Side-chain swaps in a minibinder against ribosomal protein bS20

The starting design is an 87-residue minibinder that lays its second and third helices across a helical face of its target, small ribosomal subunit protein bS20 from candidate phyla bacteria. All structures and binding outcomes described here are computed, not measured.

Target sequence: MARTKSAKKRARQNEERRERNRSVKSRTKNAIRKIRELINAKKVEEAKKLLPEVISLIDKASSKGVWHKNKSAREKSRLMRSLQG

Starting binder sequence: MKNKKKKSFEEVEKELKELEKELGSPKDVMLIYLKTLFERIKKGRVFAPPSYYRETFEILAPFIYSSYPKNKAEKIVSVYEDILVLL

Co-folded model of the target and the binder:
């Protein structure tokens, strides 16, 4: 039946979707750790170069349910304050 | 008091360039943030509804007014609001 081939395609698409979501969660945690390490090491200019990617990942993680929206906004504000000095 | 009409992407891009000159640094943290958000909107890579980004603005507004002289803070907020309307 055509449904058997469709079911296999759907299962593969679901697994790929799960992997992308786990990747977003992991990438977001790693990116936040890296930018915080740079800030703590007083490498502000290097940290600022990462800021666009970190903001994007935080927003994506929030949309995926990894972060509550209030936590995401507070984290972005905290990063911005830390980078300002 | 003023009506905040939706501006074109070209108008907002010009506002960001003028803001960069006003702030005197391409490395200003709010400039980096606003450019990042604007570029994602231009590319159709917005991940969350407008209310999410509005909430971020509300939390950042005290930081903006405490971190910049009032005239610069007002310009940052004005550009930020113009960007949010594009969502």
């Amino acid at each position: 039946m055509a449904r058997t081939k469709s079911a296999k395609k759907r299962a593969r698409q679901n697994e790929e979707r799960r992997e992308r979501n786990r990747s977003v969660k992991s990438r977001t945690k790693n990116a936040i750790r890296k930018i915080r390490e740079l800030i703590n090491a007083k490498k502000v200019e290097e940290a600022k170069k990462l800021l666009p990617e970190v903001i994007s990942l935080i927003d994506k993680a929030s949309s995926k349910g990894v972060w509550h929206k209030n936590k995401s906004a507070r984290e972005k504000s905290r990063l911005m304050r830390s980078l300002q000095g | 008091m003023k009506n905040k009409k939706k501006k074109s992407f070209e108008e907002v891009e010009k506002e960001l360039k003028e803001l960069e000159k006003e702030l005197g640094s391409p490395k200003d943290v709010m400039l980096i943030y606003l450019k990042t958000l604007f570029e994602r909107i231009k590319k159709g890579r917005v991940f969350a509804p407008p209310s999410y980004y509005r909430e971020t603005f509300e939390i950042l507004a005290p930081f903006i007014y405490s971190s910049y002289p009032k005239n610069k803070a007002e310009k940052i907020v004005s550009v930020y609001e113009d960007i949010l309307v594009l969502l």

On the binder's second helix, V29, M30, I32, Y33 and T36 cover a largely nonpolar target patch that includes L51, P52, I55, M80 and L83. The third helix runs from target D59 and K69 toward R81 and Q84. Each mutant is made from the best design so far and compared with it, and every swap is in the binder.

1. Q: Binder Y68, in a loop, only grazes target Q84. Suppose Y68→E is introduced. What happens to binding? A: It probably weakens. E68 forms a hydrogen bond to target Q84, and binder Y52 and I59 gain packing against target K76 and S77, respectively. However, binder F63 loses contact with target M80, a nonpolar loss that may outweigh the gains.

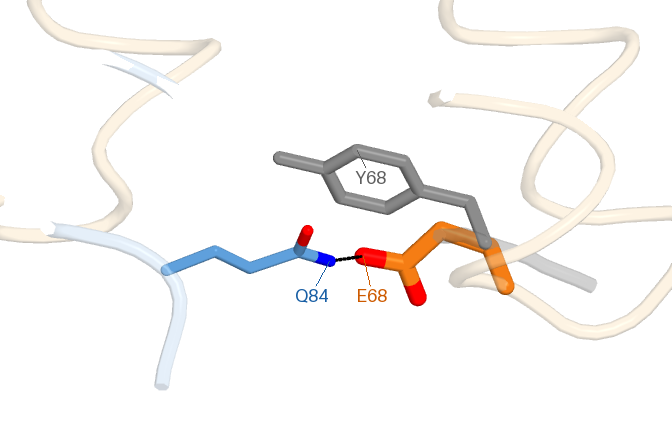
Y68→E beside target Q84, with the old side chain in gray, the new one in orange and target residues in blue. Only one of the repeated predictions is pictured each time, with dashes for its possible hydrogen bonds; the discussion ignores those that don't recur across predictions.

2. Q: Binder L60, on the third helix, rests against target S77 and M80. Is L60→K predicted to improve on the best design so far? A: No, it is a large step backward. The mutant cannot be placed reliably on the target, so its contacts are unknown. Burying a charge where leucine meets methionine is probably costly.

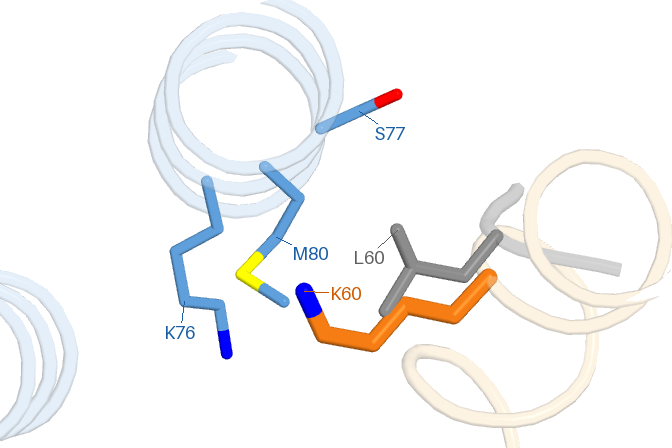
L60→K with target K76, S77 and M80.

3. Q: Binder N71, on the fourth helix, has no lasting contact with the target. Is N71→E deleterious to binding? A: No, it is predicted to be neutral. E71 also stays clear of the target, which likely explains why the added charge matters little. The swap is not kept.

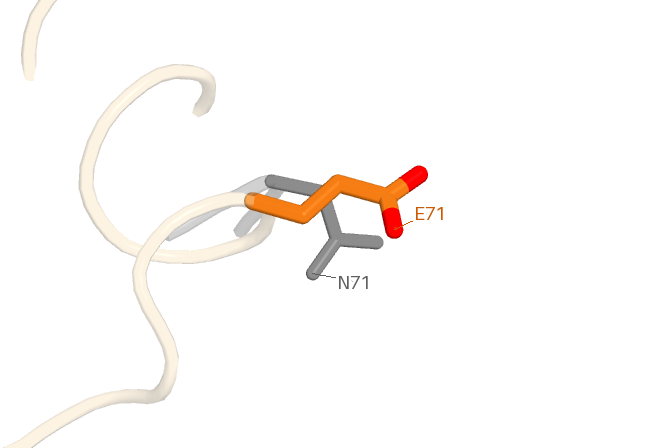
N71→E, with no target residue near enough to draw.

4. Q: Binder I32, on the second helix, lies against target K48, L51 and P52, while binder E55, on the third, packs against target K69 and forms a salt bridge with it. What happens to binding with I32→R + E55→L? A: It likely weakens. The binder sits differently, with R32 making no stable contact and L55 just brushing target A73. Losing nonpolar packing, losing the charge pair, or both could be responsible.

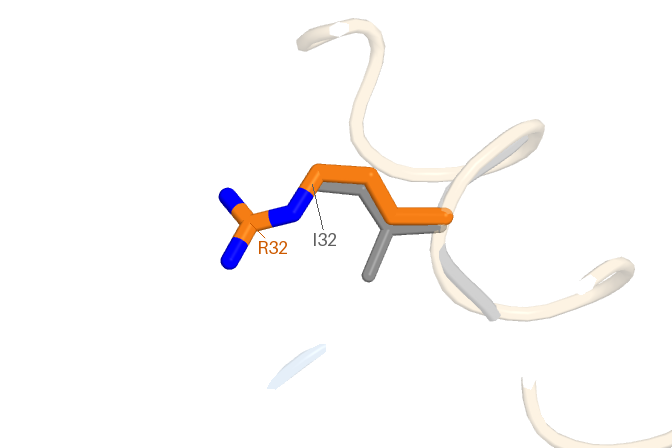
I32→R, with the old binder overlaid on the new pose and no target residue close enough to show.

5. Q: Binder E55 both leans on target K69 and pairs with its charge. Is E55→D expected to be an improvement? A: No, it is roughly equal, and E55 stays. The shorter D55 gives up the packing but holds the salt bridge, suggesting that either acid can serve this lysine.

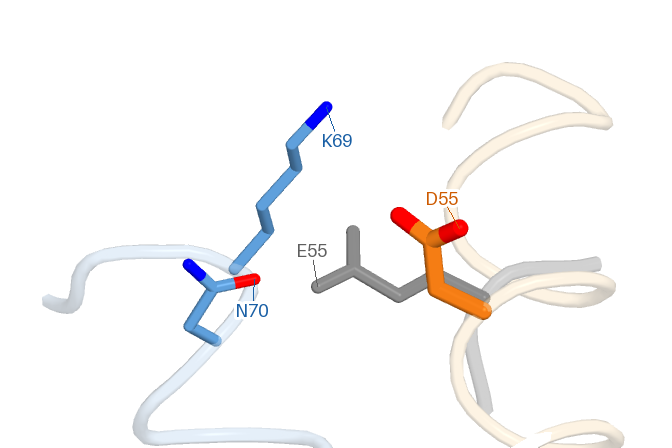
E55→D near target K69 and N70.

6. Q: Binder R40, on the second helix, touches target S56 and D59 and forms a salt bridge with the latter. Is R40→Q deleterious to binding? A: No, it is modelled as neutral, and R40 stays. Q40 makes hydrogen bonds to the same target residues, which may compensate for the lost charge pair.

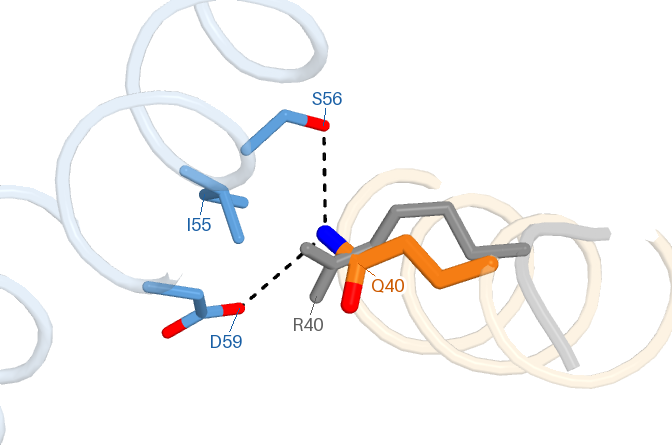
R40→Q alongside target I55, S56 and D59.

7. Q: Binder F63, on the third helix, sits against target M80, R81 and Q84. Suppose F63→Y is introduced. What happens to binding? A: It probably weakens. Y63 keeps those contacts and adds a hydrogen bond to target Q84, but binder V29 loses its packing on that glutamine. The hydroxyl may disturb the neighboring fit more than its new bond repays.

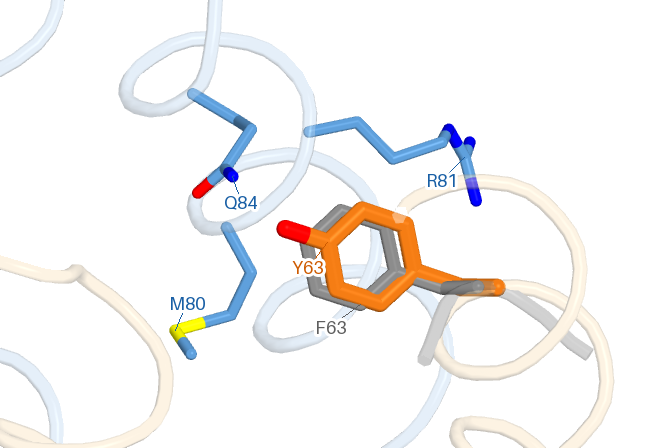
F63→Y with target M80, R81 and Q84.

8. Q: Binder Y52, on the third helix, hydrogen-bonds to target D59 and K76 and lies against target D59, S62, K69 and S72. Is Y52→E predicted to be an improvement? A: No, it is about level, and Y52 stays. E52 hydrogen-bonds to target S62 and still touches target K69, but sits near the like charge of target D59, against which binder R40 no longer packs. Nearby target lysines may offset that repulsion, and the ring seems less important than its contacts suggest.

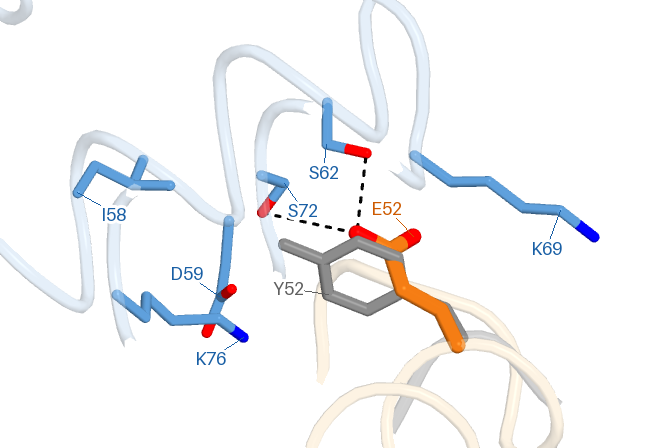
Y52→E among target D59, S62, K69, S72 and K76.

9. Q: Binder Y33, on the second helix, nestles against target I55 and M80. Is Y33→W deleterious to binding? A: Yes, the prediction is strongly deleterious. W33 retains both partners and also reaches target K76, so the contacts do not explain the loss. Possibly the larger ring fits this space poorly.

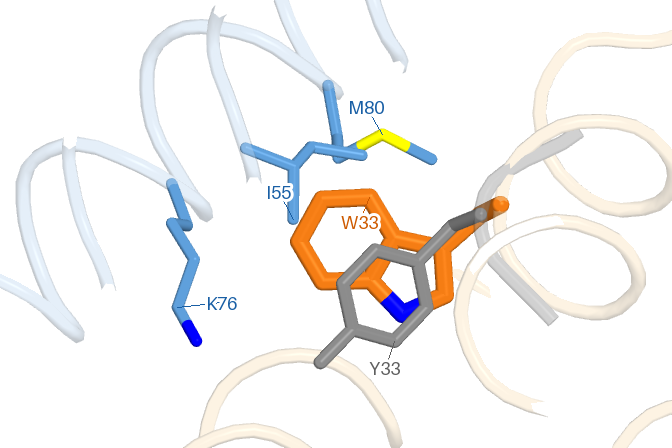
Y33→W beside target I55, K76 and M80.

10. Q: On the binder's third helix, T56 touches and hydrogen-bonds to target K76, while S66 has no consistent partner. What happens to binding with T56→D + S66→E? A: It likely improves, and this mutant replaces the start as the best design so far. D56 forms a salt bridge with target K76, despite lying near the negative target D59, and E66 forms one with target R81. Matching these basic residues with acids plausibly helps, though neither swap can be credited alone.

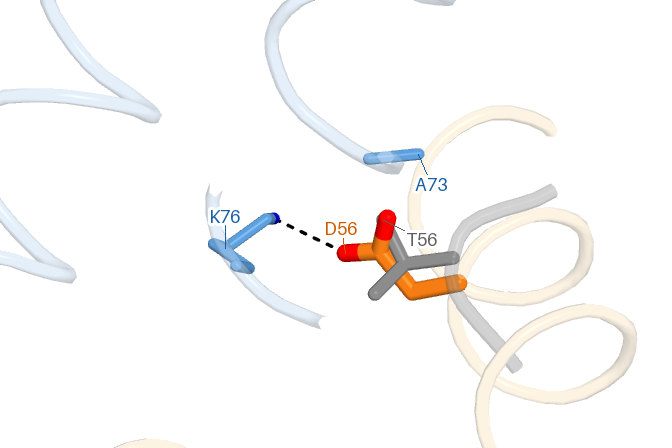
T56→D with target A73 and K76.

11. Q: Binder I59, on the third helix, rests on target A73. Is I59→V predicted to improve on the best design so far? A: Yes, it is an improvement, and V59 is carried forward. Valine touches the same alanine, so the contacts offer no explanation. A slightly smaller branched side chain may let the helices settle together more comfortably.

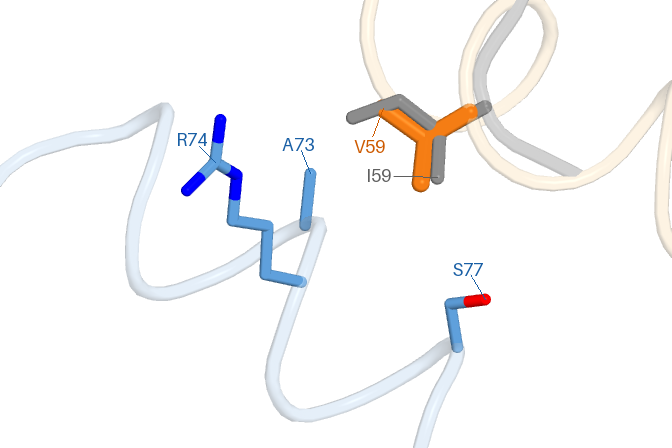
I59→V near target A73, R74 and S77.

12. Q: Binder K27, in a loop, has a salt bridge with target E45 and a backbone hydrogen bond to target K48. Is K27→E deleterious to binding? A: No, it is computed to be neutral, and K27 stays. E27 keeps the backbone bond but puts a like charge near target E45. Water may screen these charges enough that the reversal matters little.

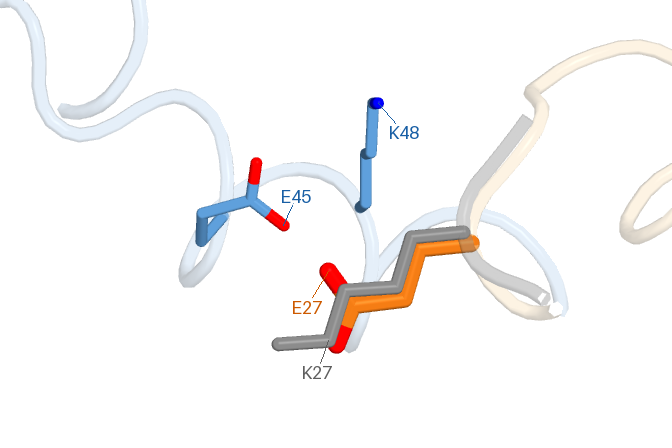
K27→E alongside target E45 and K48.

13. Q: Binder Y33 lies against target I55 and M80. Suppose Y33→I is introduced. What happens to binding? A: It probably weakens greatly. I33 touches target I55 but no longer reaches M80, and binder V29 and F63 both lose target Q84. A new backbone hydrogen bond from binder F47 to target S63 and new packing of binder D56 and L60 on target K76 do not compensate. Since tryptophan also fares badly, the site seems to favor tyrosine's particular size and shape.

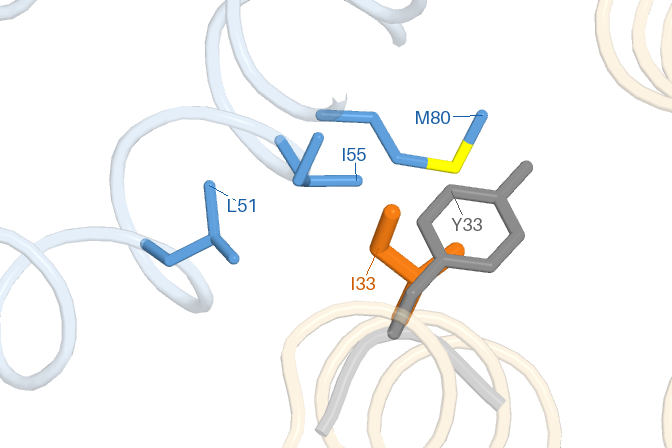
Y33→I with target L51, I55 and M80.

14. Q: Binder E66, on the third helix, forms a salt bridge with target R81. Is E66→D expected to be an improvement? A: No, it is roughly equal, and E66 stays. D66 makes the same bridge, perhaps because the long, flexible arginine can meet an acid of either length.

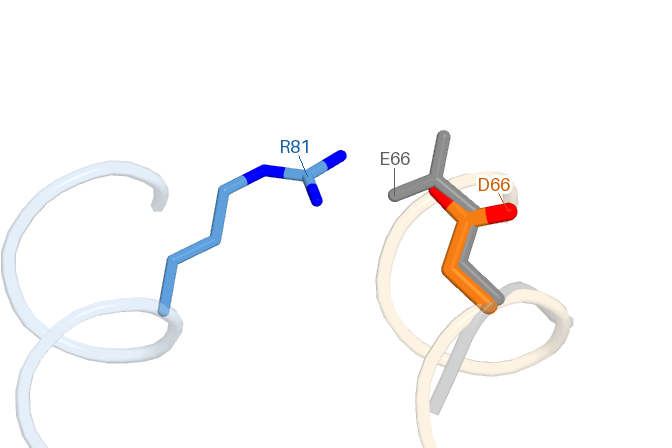
E66→D beside target R81.

15. Q: Binder F47, in a loop, lies against target D59 and K60, while binder F63 covers target M80, R81 and Q84. Is F47→R + F63→S deleterious to binding? A: Yes, it is predicted to be deleterious. R47 keeps the packing and adds a hydrogen bond to target S56 and a backbone one to target S63, but brings positive charge near target K60. The new binder serine only skims target S77 and R81. Binder Y53 gains contact with target D59 as binder R40 loses its packing and salt bridge there, and binder L60 leaves target M80. Thinner nonpolar cover and charge repulsion are both plausible causes, and the swaps cannot be judged separately.

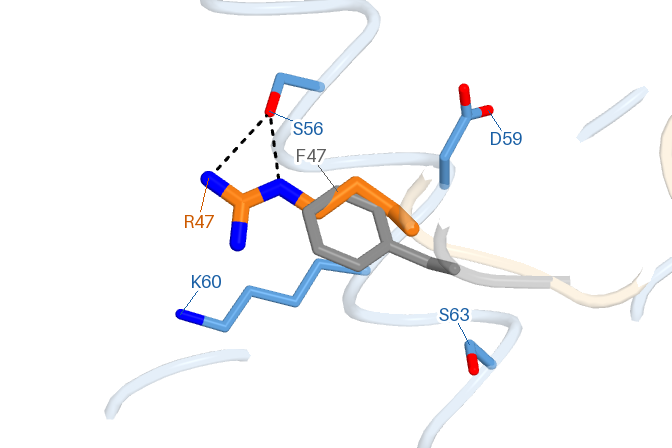
F47→R among target S56, D59, K60 and S63.

16. Q: Binder A48, in the loop between the second and third helices, has no lasting target contact. What happens to binding with A48→N? A: It likely improves, and N48 is carried forward. The asparagine packs against target S63 and hydrogen-bonds to the backbone of target D59 and S63. Binder Y52 loses its hydrogen bond to target D59 and its packing on target D59 and S62. Anchoring the loop with a small amide appears to be worth that trade.

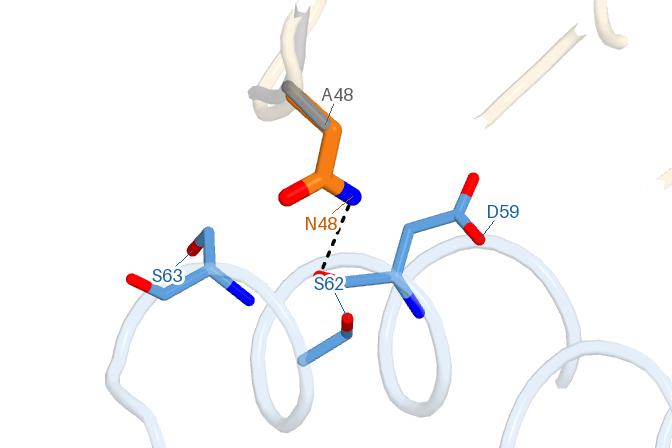
A48→N with target D59, S62 and S63.

17. Q: Binder V12, on the first helix, makes no stable contact with the target. Is V12→I predicted to improve on the best design so far? A: No, it is about the same, and V12 stays. I12 finds no target partner either, so its extra carbon probably has little bearing on the interface.

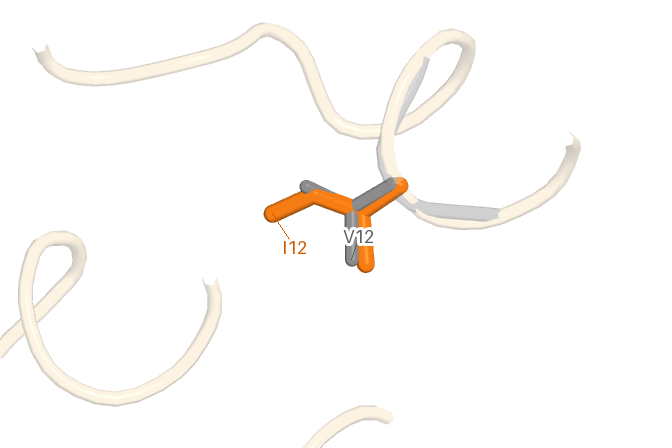
V12→I, with no target residue within drawing distance.

The best design overall carries T56→D + S66→E + I59→V + A48→N. It is predicted to bind far better than the start, and its interface is modelled with confidence.

Final binder sequence: MKNKKKKSFEEVEKELKELEKELGSPKDVMLIYLKTLFERIKKGRVFNPPSYYREDFEVLAPFIYESYPKNKAEKIVSVYEDILVLL

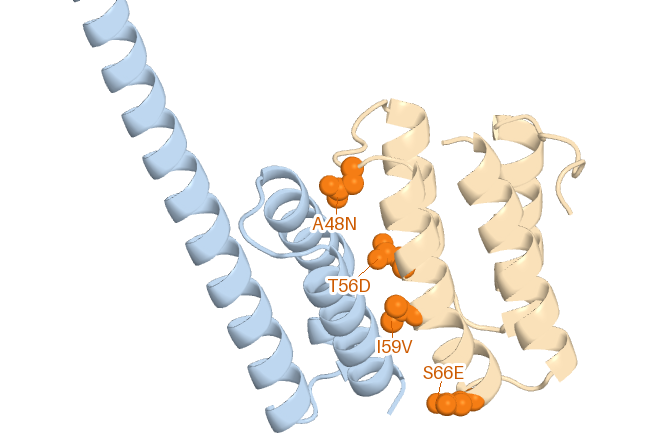
The whole final complex, with the target in pale blue, the binder in pale orange and the side chains that differ from the start as orange spheres.

Against this target, the predictions favor a closely fitted nonpolar core around target I55 and M80. Binder Y33 and L60 appear to carry it, supported by F63. They favor tyrosine at 33 over a larger ring or a smaller branched chain, leucine over lysine at 60, and phenylalanine over tyrosine at 63. Binder V29, M30 and I32 extend this surface, though none is tested alone, and valine is preferred to isoleucine at binder position 59, opposite target A73.

Around the core, the predictions favor acids at binder positions 56 and 66, taken together, facing target K76 and R81, and an asparagine at 48 that reaches the target backbone. Either acid serves at binder positions 55 and 66, while 27, 40 and 52 tolerate the polar swaps tried. The predictions argue against putting charge into the core, resizing the side chain at 33, or gaining a hydrogen bond to target Q84 at the expense of nearby packing.